The starting design is a 118-residue nanobody with no settled place on its target, a winged helix-turn-helix transcriptional regulator from a Clostridiales bacterium. Every structure and outcome here is computed, with a model judging each interface, and none is measured. Residues are numbered sequentially along each chain, not by an antibody scheme.

Target: MSDRKNKYGTNVLDKNEHIPQRQEGNAEPKMTPIRMINEVSRLFWEVAHERYPNDMMQNSYRLILIQLAIREGRSQLELAQSTHLKPPTISVTLQKMEADGLVVRYIDRDDMRTTRVYLTEKGRDFNRRVQSVIKAVDEIATSGMTEEETETLYKILSKIRQNLTEAKSQ

Starting nanobody: QVQLVESGGGLVQAGGSLRLSCAASGSISSIDATGWYRQAPGKQRDFLAVIYSGGSTDYADSVKGRFTISRDNAKNTAYLQMNSLKVEDTAVYYCAALILGLGPDVYWGQGTQVTVSS

This is the structural model for those sequences.
Amino acid sequence: MSDRKNKYGTNVLDKNEHIPQRQEGNAEPKMTPIRMINEVSRLFWEVAHERYPNDMMQNSYRLILIQLAIREGRSQLELAQSTHLKPPTISVTLQKMEADGLVVRYIDRDDMRTTRVYLTEKGRDFNRRVQSVIKAVDEIATSGMTEEETETLYKILSKIRQNLTEAKSQ
Amino acid sequence: QVQLVESGGGLVQAGGSLRLSCAASGSISSIDATGWYRQAPGKQRDFLAVIYSGGSTDYADSVKGRFTISRDNAKNTAYLQMNSLKVEDTAVYYCAALILGLGPDVYWGQGTQVTVSS
Repeated sequence: MSDRKNKYGTNVLDKNEHIPQRQEGNAEPKMTPIRMINEVSRLFWEVAHERYPNDMMQNSYRLILIQLAIREGRSQLELAQSTHLKPPTISVTLQKMEADGLVVRYIDRDDMRTTRVYLTEKGRDFNRRVQSVIKAVDEIATSGMTEEETETLYKILSKIRQNLTEAKSQ
Repeated sequence: QVQLVESGGGLVQAGGSLRLSCAASGSISSIDATGWYRQAPGKQRDFLAVIYSGGSTDYADSVKGRFTISRDNAKNTAYLQMNSLKVEDTAVYYCAALILGLGPDVYWGQGTQVTVSS
């Protein structure tokens, strides 16, 4: 017997329709800020995927490409640390990215135990395409927002980020 | 659109110091990180330092202890303080503004020449 279904507000309350325990006019449960952030993030990526349905648009590729945009020639260890991806995930992802022609790996001349990762021209082209899609979807998502609304949103989200970052450090 | 203007380059004797500036304009609220890079003739562009919007920094091993990256948010300007300069530090120095969010986008300055003479 699997119980995976009951989170969707199964209408158990039908039995309670005749019971005065449910107060008239009670507001719907409000979406918490974190649940709303997660919903927006999911929708953003759904819209982005519709515009660029490419299997290489996976999260692990993006995280690695961001780090390589900061500094090419990072080692696999450095990439695992900066992306917070587990070592097996980094290893498999880099192998896939190399097979897709997005990166190349070289042994470090000064440390023969270290493999350094670089973008290919195809990898740079992929970054440009991904960024173009992200910008387009961001413009859709923020359509109709004023400069004041945008600034306020950044300020609010920054406070949430800071609170969560501090909680991690303790 | 982000535009970057580097300044502070020039000729300096070995052992000397320079402070490079990178003034940003345009859509600067979306910048996640600002970095400094350099390219000597015939060489690849090298990473030097990066400062993230949250204030954390990272440095290439070759410049740790000699170079310091900082940012003045009121002026939308990043700085690279370069001390104990060596002839090997001679290069064109570039700043870059990075919008890293959901995918990397990089805006480069035009570069400033630093020449270290013995």

The first mutant changes Gly103 to Asp in the binder's CDR3, where no contacts can yet be assigned. It underperforms the start in silico. Its position is just as uncertain, so contacts offer no explanation, and the start remains the running best.

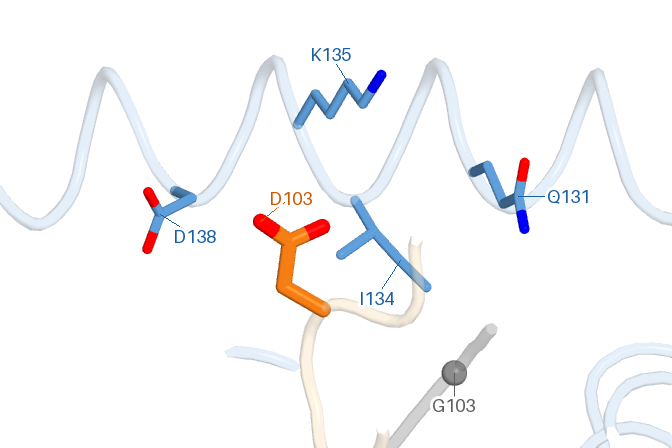
Gly103 to Asp near target Gln131, Ile134, Lys135 and Asp138, with the old side chain in gray, the new one in orange and target residues in blue. Throughout, dashed lines are the polar contacts of just the one model drawn; the text goes by what most predictions agree on, which may be fewer bonds.

Over in CDR2, the edit is Asp58 to Glu, again at a residue with no known partner. The modelled interface improves, and this becomes the running best. The nanobody now has a defined placement, with Glu58 forming a salt bridge to Arg74 in a target loop. Glutamate is one methylene longer than aspartate, which probably brings the same charge within easier reach.

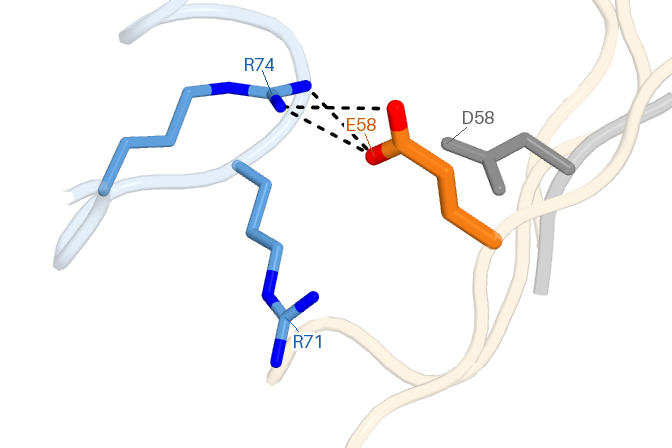
Asp58 to Glu, with target Arg71 and Arg74.

Next comes Leu102 to Asp. This CDR3 leucine nestles against the target's Phe44, Trp45 and Ile134, while its backbone hydrogen-bonds to Arg62. Predicted binding is much weaker, and the model can no longer place the nanobody reliably. A carboxylate is costly to strip of water, and these hydrophobic neighbors likely offer little in return.

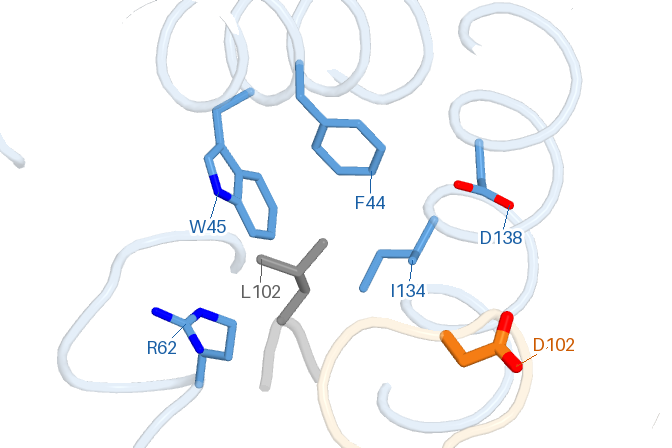
Leu102 to Asp, overlaid on the earlier pose with target Phe44, Trp45, Arg62, Ile134 and Asp138.

Another mutant pairs Ser29 to Gly with Glu58 to Asp. Ser29, in CDR1, rests on target Tyr154 and makes a backbone hydrogen bond to it, while Glu58 holds Arg74. The pair is predicted to diminish binding, and the placement becomes uncertain. That fits the earlier preference for the longer acid, though losing the serine may also contribute.

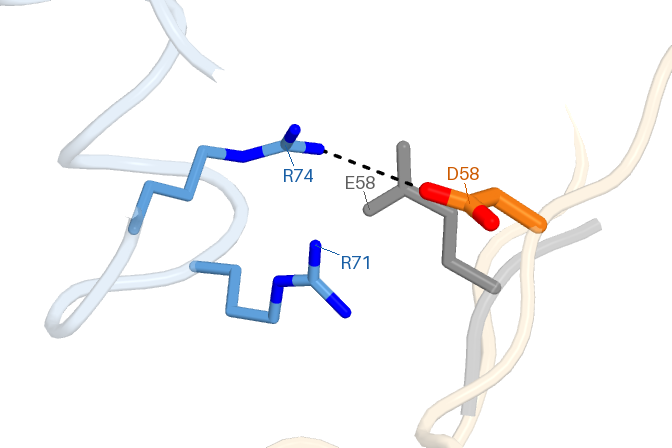
Glu58 to Asp beside target Arg71 and Arg74.

Glu58 to Gln edits the partner of target Arg74 on its own. The modelled interface deteriorates sharply, leaving no dependable pose. Glutamine has nearly the shape of glutamate but is neutral, so length alone seems insufficient and the negative charge appears to matter.

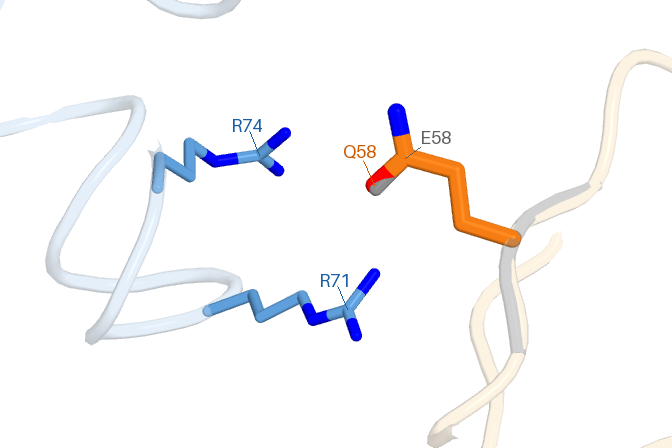
Glu58 to Gln, overlaid on the earlier pose with target Arg71 and Arg74.

Back in CDR3, Leu100 to Trp arrives with Pro104 to Tyr. Leu100 lies against target Ile66 and Ile70. Pro104 touches Ile66, Ala69 and Asn127, with a backbone hydrogen bond to Gln131. This mutant outperforms the running best in silico, and both edits are carried forward.

Trp100 covers the same isoleucines, while Tyr104 extends the packing to Leu65 and makes a backbone hydrogen bond to Asn127. Leu102 gives up its bond to Arg62. The larger rings plausibly cover this helical surface more fully, and tyrosine has a backbone NH that proline lacks, but this comparison cannot divide the credit.

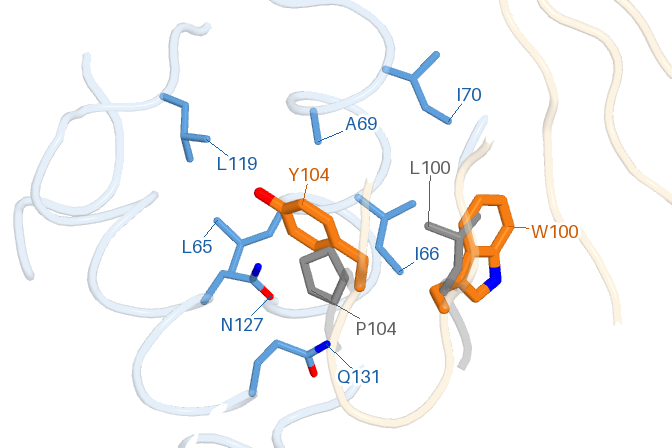
Pro104 to Tyr and Leu100 to Trp, with target Leu65, Ile66, Ala69, Ile70, Leu119, Asn127 and Gln131.

The following mutant combines Tyr59 to Arg in CDR2 with Gly103 to Gln. Tyr59 only grazes target Arg71, and the backbone of Gly103 hydrogen-bonds to Gln131. Predicted binding is far weaker, with no clear placement. Arg59 may be repelled by the target's arginines, or glutamine may crowd position 103, and either could be responsible.

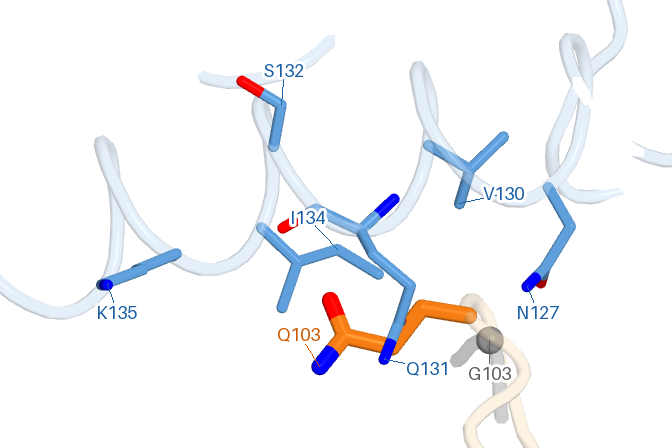
Gly103 to Gln, overlaid on the earlier pose with target Asn127, Val130, Gln131, Ser132, Ile134 and Lys135.

Leu98 to Phe alters a CDR3 residue that leans on target Ile70. The edit is predicted to boost binding and joins the running best. Phe98 touches Ala69 as well as Ile70, and the binder's Tyr52 gains a hydrogen bond to target Arg74. The broad ring probably fills the space beside the small alanine better than leucine does.

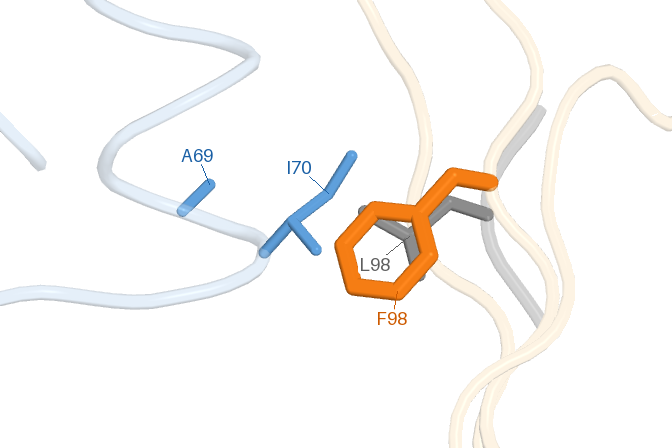
Leu98 to Phe against target Ala69 and Ile70.

Phe98 to Arg is then tried with Tyr104 to Pro. Phe98 covers target Ala69 and Ile70, while Tyr104 contacts Leu65, Ile66, Ala69 and Asn127 and makes backbone hydrogen bonds to Asn127 and Gln131. The mutant underperforms by a wide margin in silico and has no trustworthy pose. Removing both rings and putting a charge by a nonpolar patch is the likely cause, though each edit's share is unknown.

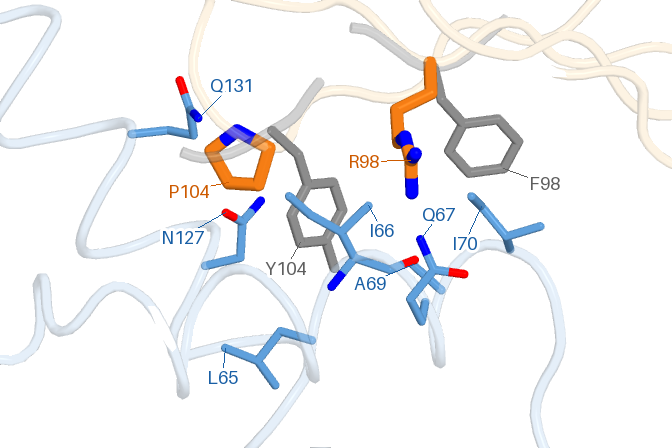
Tyr104 to Pro and Phe98 to Arg, overlaid on the earlier pose with target Leu65, Ile66, Gln67, Ala69, Ile70, Asn127 and Gln131.

Now Ser30 to Pro in CDR1 accompanies a repeat of Gly103 to Asp. Ser30 brushes target Arg161, and Gly103 makes only glancing contact with Arg62, Asn127, Gln131 and Ile134. Predicted binding is stronger, so the running best takes both edits.

Pro30 merely skims Thr165, whereas Asp103 hydrogen-bonds to Gln131 and packs against it and Ile134. The same aspartate fared worse in the starting design, so it may help only once the surrounding loop is seated. Proline could also contribute by stiffening CDR1, and the two effects cannot be separated.

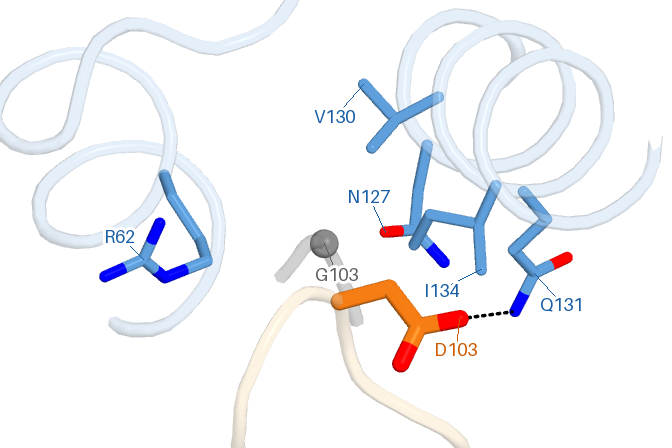
Gly103 to Asp among target Arg62, Asn127, Val130, Gln131 and Ile134.

Glu58 to Asp and Tyr104 to Pro together restore two starting residues. Glu58 now bridges to both target Arg71 and Arg74, and Tyr104 spans the surface from Leu65 to Asn127 and Gln131. The modelled interface deteriorates greatly, and the nanobody shifts.

Asp58 retains only Arg74, and Pro104 has no lasting contact. The binder's Gly101 also loses its backbone hydrogen bond to Arg62, and Leu102 leaves Phe44 and Ile134. Shortening both side chains seems to loosen two separate anchors.

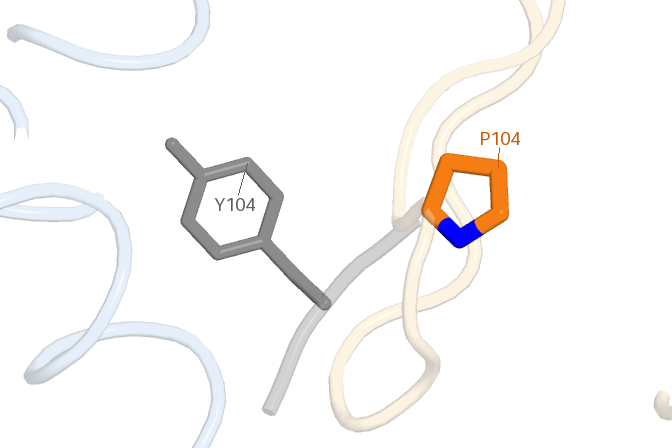
Tyr104 to Pro, with the old binder laid onto the new pose and no target residue near enough to draw.

The next pairing is Ile28 to Asp with Tyr104 to Gln. Ile28, in CDR1, lightly touches target Tyr154 and Arg161, while Tyr104 sits on Leu65, Ile66, Ala69 and Asn127. These edits are predicted to diminish binding. The nanobody moves, and neither new residue holds a steady contact.

The binder's Ser29 finds a hydrogen bond to Lys135, and Trp100 reaches Ala69 and Gln131. However, Tyr52 loses Arg74, Gly101 loses Arg62 and Leu102 loses Phe44. Glutamine is probably a poor substitute for the ring, though Asp28 may share the blame.

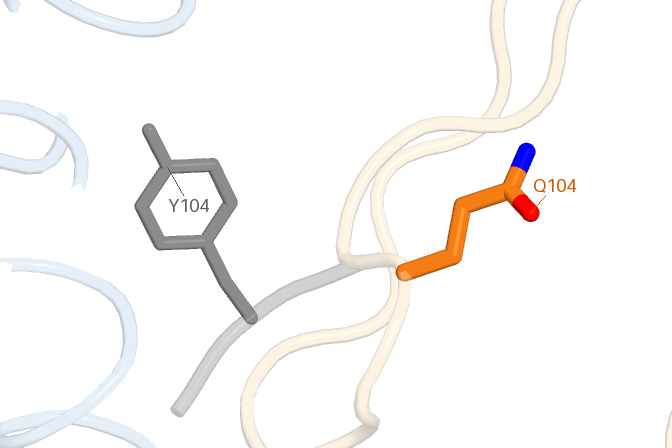
Tyr104 to Gln, with the old binder laid onto the new pose and no target residue within drawing range.

Trp100 to Val replaces the ring lying across target Ile66 and Ile70. Predicted binding is much weaker. Val100 reaches only Ile66, and hydrogen bonds nearby rearrange. Leu102 takes over from Gly101 at Arg62, Tyr104 trades its backbone bond to Asn127 for a side-chain one, and the binder's Asp105 lets go of Gln131. Leucine and tryptophan both span the isoleucines, so valine appears too short despite being hydrophobic.

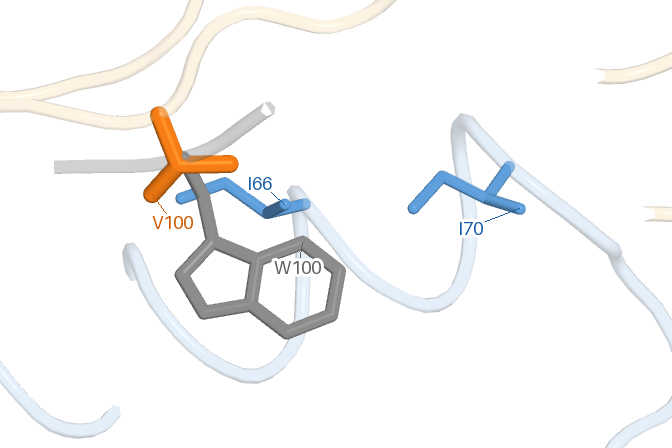
Trp100 to Val, with target Ile66 and Ile70.

Tyr104 to Pro is also tested alone, at the residue that contacts target Leu65, Ile66, Ala69, Asn127 and Gln131. It underperforms heavily in silico. In a shifted pose, Pro104 keeps only Gln131, through packing and a backbone hydrogen bond. Leu102 comes off Ile134, and Asp103 stops packing on Gln131 and Ile134. This edit is thus enough for a large predicted loss, suggesting that the tyrosine also holds its neighbors in place.

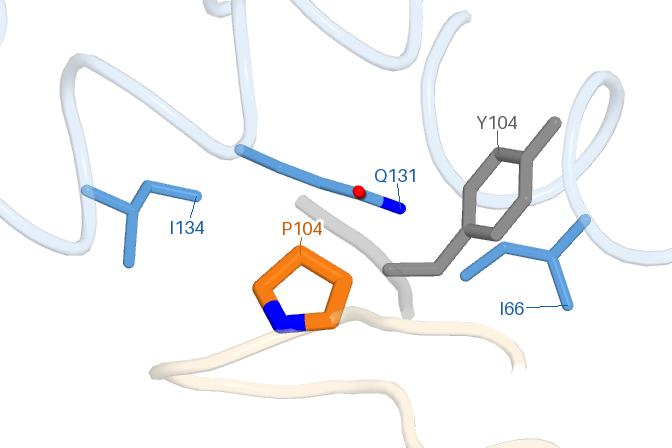
Tyr104 to Pro, with the old binder laid onto the new pose beside target Ile66, Gln131 and Ile134.

In CDR2, Tyr52 to Lys comes with Glu58 to Ile. Tyr52 hydrogen-bonds to target Gln67 and Arg74 and lies against Ile70, while Glu58 pairs with Arg71 and Arg74. The modelled interface deteriorates severely, and no convincing placement remains. Adding a positive charge and removing a negative one beside these arginines likely turns attraction into repulsion, although neither edit is isolated.

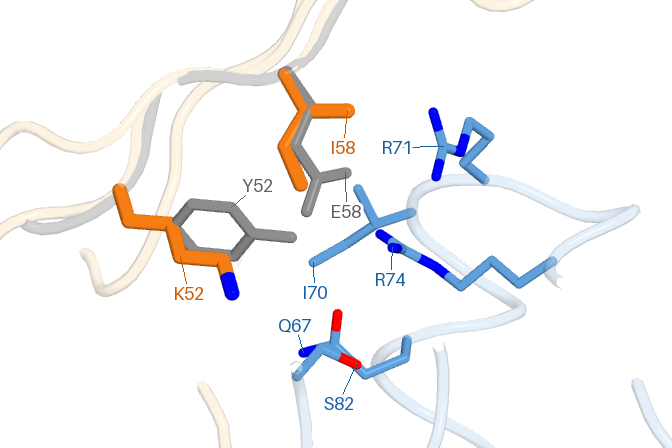
Tyr52 to Lys and Glu58 to Ile, overlaid on the earlier pose with target Gln67, Ile70, Arg71, Arg74 and Ser82.

The best design overall carries Ser30 to Pro, Asp58 to Glu, Leu98 to Phe, Leu100 to Trp, Gly103 to Asp and Pro104 to Tyr. Its predicted binding is far stronger than the start's, though the model is only moderately confident in the interface.

Final nanobody: QVQLVESGGGLVQAGGSLRLSCAASGSISPIDATGWYRQAPGKQRDFLAVIYSGGSTEYADSVKGRFTISRDNAKNTAYLQMNSLKVEDTAVYYCAAFIWGLDYDVYWGQGTQVTVSS

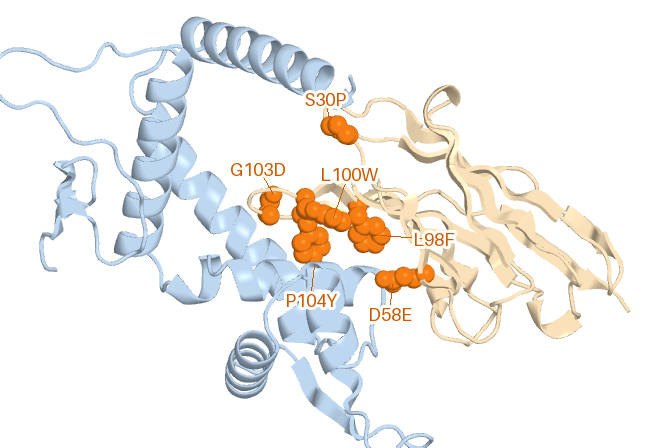
The final complex, with the target in pale blue, the binder in pale orange and side chains that differ from the start as orange spheres.

Against this target, the predictions favor large aromatic residues at binder positions 98, 100 and 104, covering the helical patch of Leu65, Ile66, Ala69 and Ile70. The binder's Phe47, Val50 and Tyr52 also surround Ile70, and its Tyr37 hydrogen-bonds to that residue's backbone. Position 102 calls for a hydrophobic side chain such as leucine against target Phe44, Trp45 and Ile134.

Among the polar contacts, the predictions favor glutamate at 58, with both the charge and the reach for target Arg71 and Arg74. The favored design also uses Tyr52 to bond with Gln67 and Arg74, the Gly101 backbone with Arg62, and Asp103 and Asp105 with Gln131, though the value of Asp103 may depend on context. What to avoid, by these predictions, is a charge on the hydrophobic patches, a small side chain at 100, proline at 104, a shorter or neutral residue at 58, and probably any positive charge facing the target's arginine loop.